# Side-chain substitutions in a minibinder against a MarR family regulator

A binder at this site had to cover nonpolar side chains interspersed with charged and polar ones, which are costly to remove from water unless they find new partners. The target was a DNA-binding MarR family transcriptional regulator from Paenibacillus, and the binder was a 92-residue design with three helices.

Target sequence: MESKEALEHFIMYLQTINRHLRSQMFDQQAASLTRVQWLLMRNLYRNGASTIGQLAEHLDVRSSTMSQMVDRLEKAGFAYRESSDPDARVRWVKLTEQGERVIRQTEALWAETLSEPFKQFSDAERQQLLEYMHRLSDALPSKRT

Starting binder: PREEFEALIRQFKANKQKFIKVDLRQAAEEDEEEDDEEGAPRRRARRRRFRREKRRIERELRKLARDMLRVLLQGDFGAEDLRFVLYYILFF

This is the structural model for those sequences.
Amino acid sequence: MESKEALEHFIMYLQTINRHLRSQMFDQQAASLTRVQWLLMRNLYRNGASTIGQLAEHLDVRSSTMSQMVDRLEKAGFAYRESSDPDARVRWVKLTEQGERVIRQTEALWAETLSEPFKQFSDAERQQLLEYMHRLSDALPSKRT
Amino acid sequence: PREEFEALIRQFKANKQKFIKVDLRQAAEEDEEEDDEEGAPRRRARRRRFRREKRRIERELRKLARDMLRVLLQGDFGAEDLRFVLYYILFF
Repeated sequence: MESKEALEHFIMYLQTINRHLRSQMFDQQAASLTRVQWLLMRNLYRNGASTIGQLAEHLDVRSSTMSQMVDRLEKAGFAYRESSDPDARVRWVKLTEQGERVIRQTEALWAETLSEPFKQFSDAERQQLLEYMHRLSDALPSKRT
Repeated sequence: PREEFEALIRQFKANKQKFIKVDLRQAAEEDEEEDDEEGAPRRRARRRRFRREKRRIERELRKLARDMLRVLLQGDFGAEDLRFVLYYILFF
């Protein structure tokens, strides 16, 4: 298989797996989390406390739109803004404990969903797969600093 | 080739913004209609309308992502460009 064709297939397999995991999340979740809310919460979980500007840049939206998105998460009890009146120049957005739990539950669901297909692999095959994915992840340039 | 790739990215970001605005509009309308049992058919109809609009935008996003991938694979693009495409394609 040619290198470009192999890369196309790899990306298609990732899309298939990702689509399945999202479908499972929707089927299992009775809460009113939207895809948009989930993406924002995951970004906060991964990156930690963030300003509206940082979130807007990460998600490629205007700051006013991001402020509305954060307002929705605050109303749902999943995020809060932290600032003091004398130092209002910087306002951090953070997940609440409830917000973090939702993300952890989603990740646990994904692990459970993948557990049965993962059993087809030997221990050696699992370690090799993890090694390949780790190397691929480390090879991607970081923009988070 | 670089210019074409960047144009596709701009279109993707614009449609992503549009999707997010539709989602926020849906949330605002649901908040304004305080709900009782008698309003269930209206809530279902509203949900279907927004779902249709979001699906239309999602189809456009998928088309743009496929075009970005095609251009990426045909050109001399680096790992950062691939990471960018992967994040948009896989996480949206």

All complex structures and effects on binding were computed rather than measured. Each variant was compared with its parent, the best design up to that point. Target residues are marked as such, and all others belong to the binder.

## Contacts along the three helices

L69→V in helix 2 left predicted affinity about the same. Valine rested against target I11 as leucine had, so the shorter side chain appeared sufficient in this setting. The starting design remained the parent.

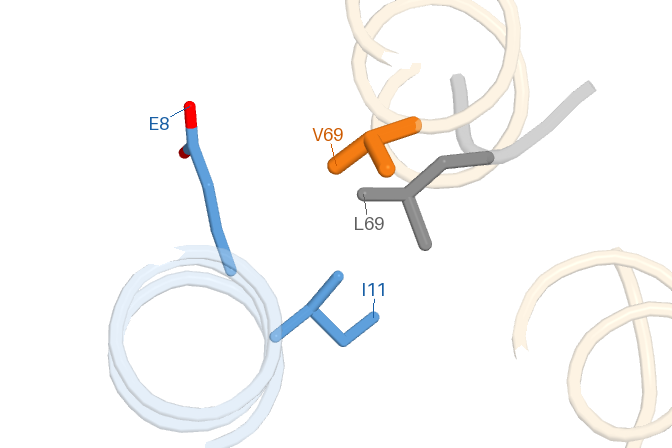
L69→V near target E8 and I11, with the old side chain gray, the new one orange and target residues blue. The close-ups each come from a single predicted structure, whose polar contacts are dashed; the text counts only contacts that most of the models share.

D31→E in helix 1, with L86→I and Y87→E in helix 3, had a neutral predicted effect and was not kept. The longer acid at 31 preserved the salt bridges to target R72 and K75. Position 86 exchanged packing on target I11 for a glancing contact with target L140, while neither residue at 87 had a steady partner.

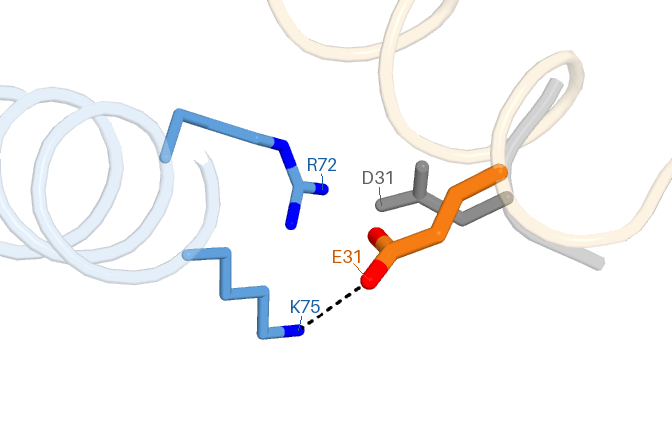
D31→E with target R72 and K75.

Predicted affinity was essentially unchanged by Q17→R in helix 1 and F92→M at the C terminus, and both were set aside. Position 17 traded a hydrogen bond to target T65 for a salt bridge and hydrogen bond to target D60. K13 lost its own bridge to that aspartate, suggesting that one cation merely replaced another. The backbone hydrogen bond from 92 moved from target R35 to target R22.

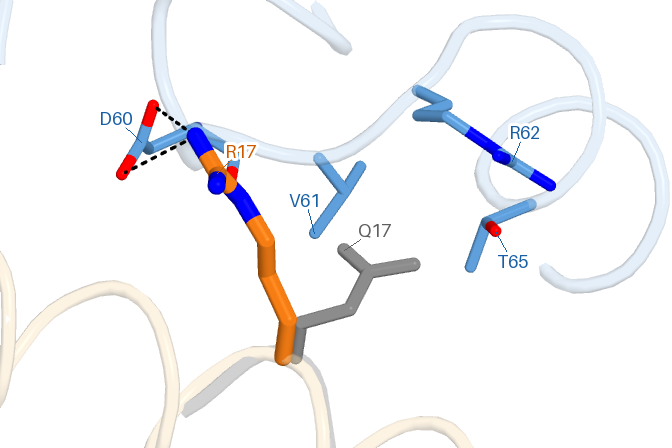
Q17→R with target D60, V61, R62 and T65.

E58→H in helix 2 and E80→K in helix 3 were neutral in predicted effect, leaving the parent in place. Histidine held target R35 by a hydrogen bond instead of a salt bridge, and K80 lost the contact with target P141. Neither acid appeared essential.

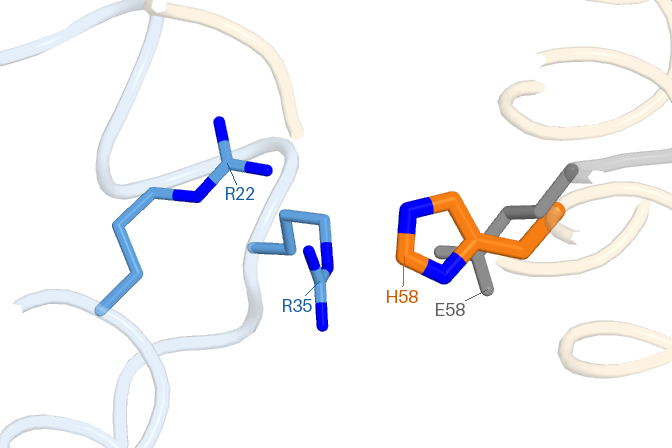
E58→H with target R22 and R35.

I20→K, L73→I and L82→I, one in each helix, lowered predicted affinity and were discarded. The complex could not be modelled reliably. In the parent, I20 nestled against target V36, T65 and M69, L73 engaged target K4, L7 and E8, and L82 grazed target I11. A charge in the largely nonpolar patch around 20 was a plausible cause, although that substitution was not isolated.

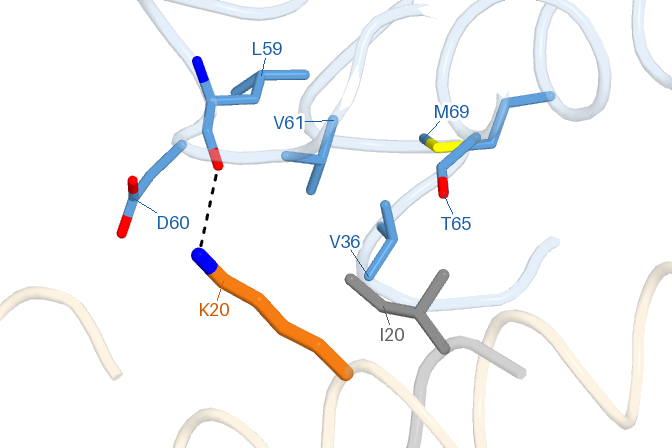
I20→K with nearby target residues, including V36, T65 and M69.

For A65→V in helix 2, the predicted effect was neutral, and the parent stood. The larger side chain just reached target Q15, while L90 lost its backbone hydrogen bond to target N18.

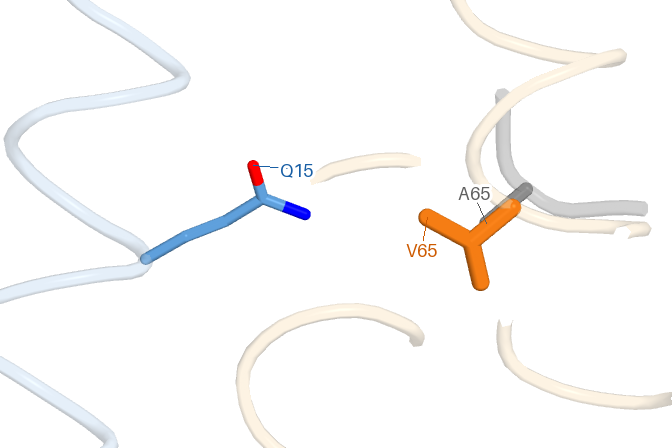
A65→V beside target Q15.

## The target's loops and their surroundings

A79→G and E80→R in helix 3 made little difference to predicted affinity and were not retained. Both positions lost contact with P141 in the target's C-terminal loop, which suggested that those contacts contributed little.

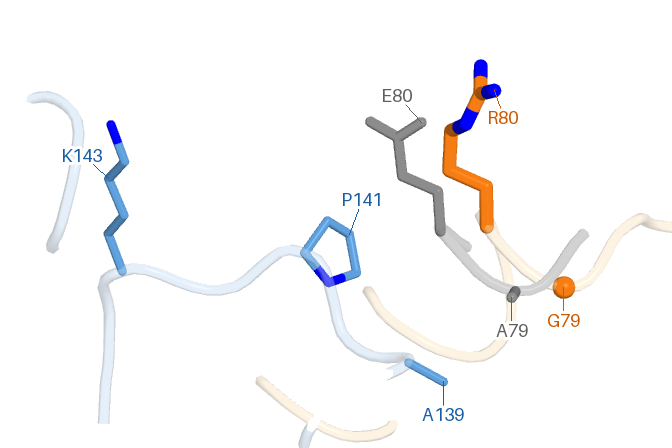
E80→R and A79→G with target A139, P141 and K143.

K13→E in helix 1 had a negative predicted effect, so lysine stayed. K13 had lain against target D60 and formed a salt bridge with it, whereas the variant yielded no dependable binding arrangement. The reversal probably turned attraction into repulsion between two carboxylates.

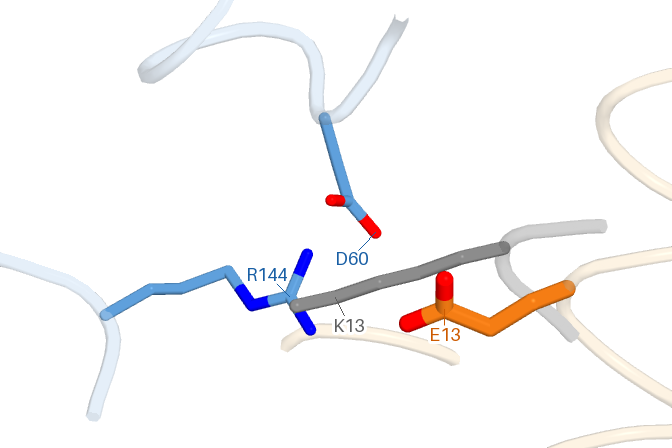
K13→E with target D60 and R144.

With K21→W in helix 1 and Q74→L in helix 2, predicted affinity held level. Tryptophan removed a positive charge near target R62 and hydrogen-bonded to target T65, while position 74 still only brushed target K4. Relieving that apparent repulsion did not seem sufficient here, and neither substitution was kept.

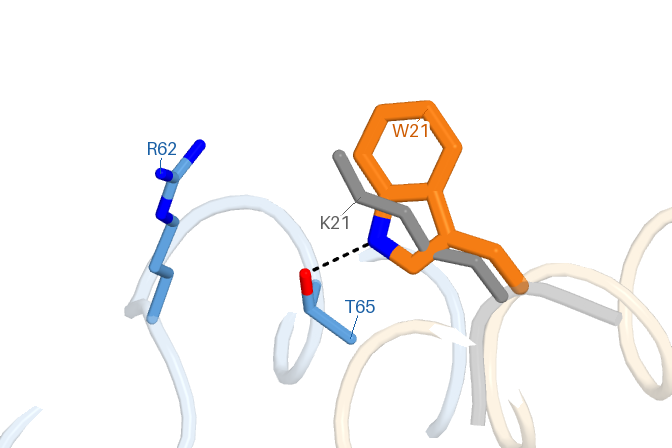
K21→W with target R62 and T65.

The helix 1 pair K16→R and E32→R had no clear predicted effect and was dropped. R16 kept lysine's bonds to target L59 and D60 and added one to the latter's backbone. Position 32 remained out of steady contact, but neighboring D31 lost its bridge to target R72, possibly offsetting any gain.

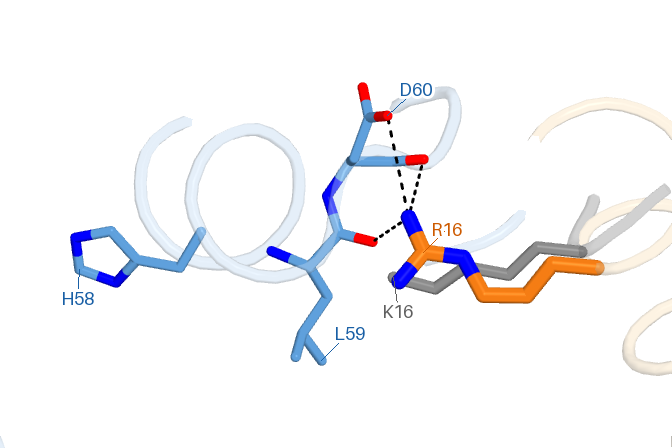
K16→R with target H58, L59 and D60.

## The binder's C-terminal end and helix 1

Predicted affinity was higher with K21→Q, A65→V and F92→S, and this variant became the parent. Q21 replaced the charge near target R62 with a hydrogen bond to target T65, and V65 lightly touched target Q15. The backbone at 92 switched to target R22, while that of F91 took over target R35. Similar contacts at 21, 65 and 92 had each appeared in neutral variants, so no single substitution could be credited.

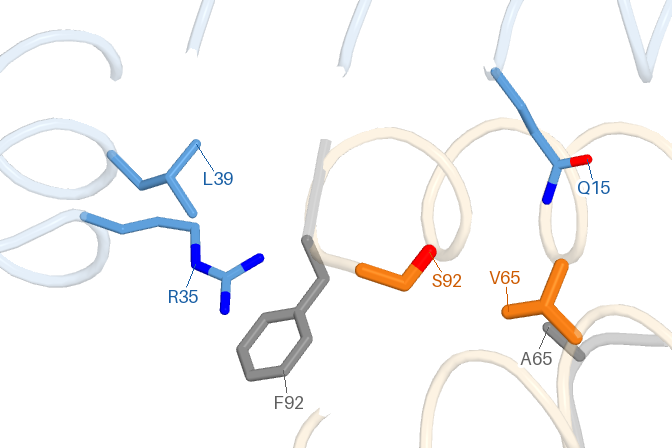
F92→S and A65→V with target Q15, R35 and L39.

L82→Y and F91→Y in helix 3 gave a negative predicted effect and were rejected. Y82 packed more fully against target L7, but Y91 only skimmed target L39 and L59 and lost the backbone bond to target R35. The added hydroxyl may have suited these leucines poorly, although bulk at 82 could also have mattered.

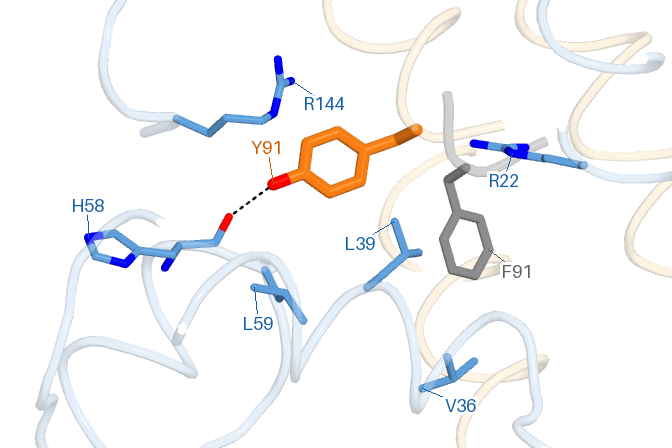
F91→Y with surrounding target residues, including V36, L39 and L59.

I20→V and I89→A raised predicted affinity and were carried forward. V20 kept isoleucine's three partners and added target V61. In helix 3, A89 gave up target I11 and N18 but stayed against target Q15, now with a backbone hydrogen bond. L86 gained packing on target I11, and L90 on target L14 and N18, suggesting that smaller side chains let their neighbors settle closer.

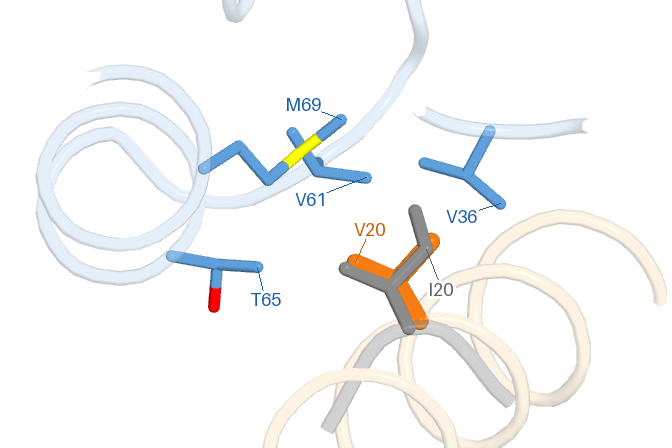
I20→V with target V36, V61, T65 and M69.

Combining L86→A, Y87→N and A89→V gave lower predicted affinity, and the parent was retained. A86 no longer reached target I11, and position 87 shifted its hydrogen bond from the backbone of target H58 to target D60. V89 gained target L14 as L90 lost it, and K13 lost its salt bridge. The new contacts apparently failed to repay these losses.

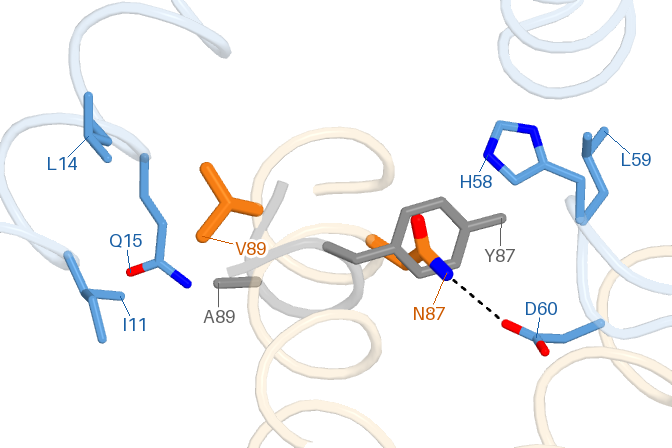
A89→V and Y87→N with target residues including L14, Q15, H58 and D60.

The predicted effect of K16→R with L69→V was negative, and neither was adopted. R16 still bonded to the backbone of target L59, and V69 still met target E8 and I11, so local contacts did not explain the result. Elsewhere, A89 lost its bond to target Q15 and F91 its packing on target R35. Both substitutions had been tolerated in separate earlier variants, implicating their combination or the changed parent.

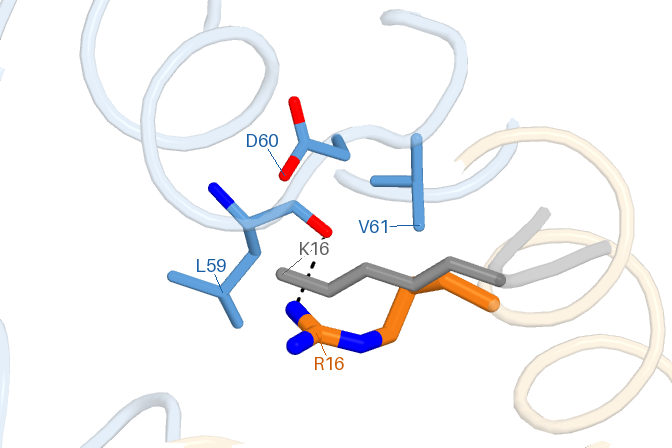
K16→R with target L59, D60 and V61.

## The target's C-terminal loop and R35

Y87→E alone gave higher predicted affinity and supplied the next parent. Glutamate exchanged the hydrogen bond to target H58 for a salt bridge with target K143, despite lying near the like charge of target D60. L86 also gained target L140, and Y88 bonded to target D60. Anchoring the loop probably outweighed the repulsion, though context seemed to matter, since an earlier variant containing Y87→E had been neutral.

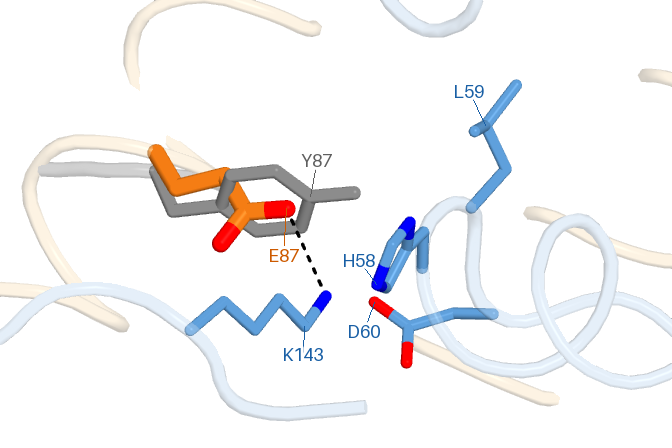
Y87→E with target H58, L59, D60 and K143.

Predicted affinity was lower after A79→I and E87→N, which were not kept. I79 packed against target L140 and P141, but N87 had no steady partner, and L82, Y88 and F91 each lost a contact. Losing the bridge to target K143 was one likely cause, and I79 may also have displaced L82 from target L140.

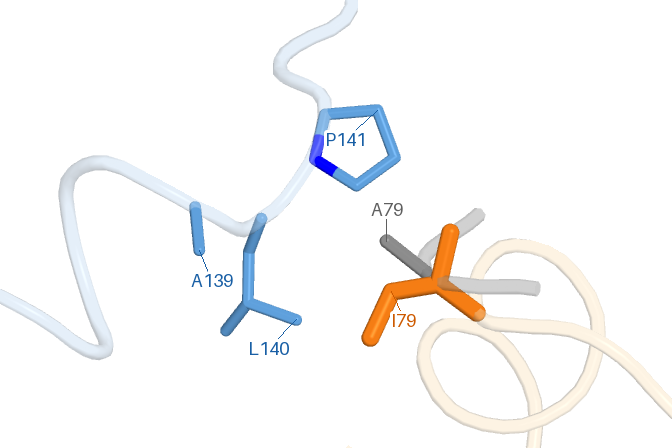
A79→I with target A139, L140 and P141.

E58→N in helix 2 and F84→I in helix 3 had a positive predicted effect, and both were kept. N58 replaced the salt bridge to target R35 with a hydrogen bond, and F19 gained packing on that arginine, while Y88 lost its bond to target D60. Position 84 had no steady target contact before or after. Histidine at 58 had bonded similarly in a neutral variant, so the contacts did not clearly explain the gain.

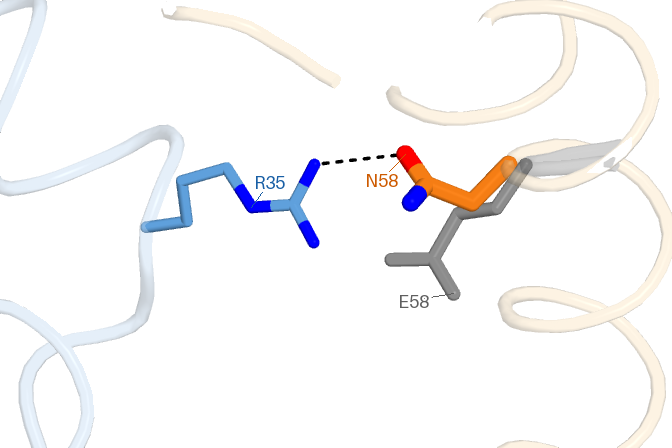
E58→N beside target R35.

## The whole interface

This last variant was the best overall, with far higher predicted affinity than the starting design and a confidently modelled interface. It carried I20→V, Q21 in place of lysine, E58→N, A65→V, F84→I, Y87→E, I89→A and F92→S.

Final binder: PREEFEALIRQFKANKQKFVQVDLRQAAEEDEEEDDEEGAPRRRARRRRFRREKRRINRELRKLVRDMLRVLLQGDFGAEDLRIVLEYALFS

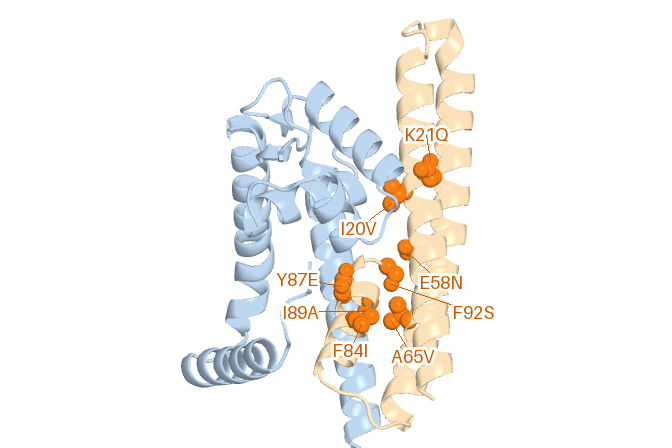
The final complex, with the target pale blue, the binder pale orange and side chains that differ from the start as orange spheres.

On helix 1, the predictions favored a compact nonpolar residue at 20 against target V36, V61 and M69, and a cation at 13 facing target D60. Amides at 17 and 21 bonded to target T65, and an acid at 31 paired with target R72 and K75. On helix 2, a neutral polar residue at 58 sufficed for target R35, while leucines at 69 and 73 covered the target's N-terminal helix.

On helix 3, the predictions favored leucines at 82, 86 and 90, a small residue at 89, phenylalanine at 91 against target L39, and an acid at 87 for target K143. They disfavored an acid at 13 and, less certainly because the substitutions came in groups, a charge at 20, alanine at 86, asparagine at 87 and tyrosines at 82 and 91.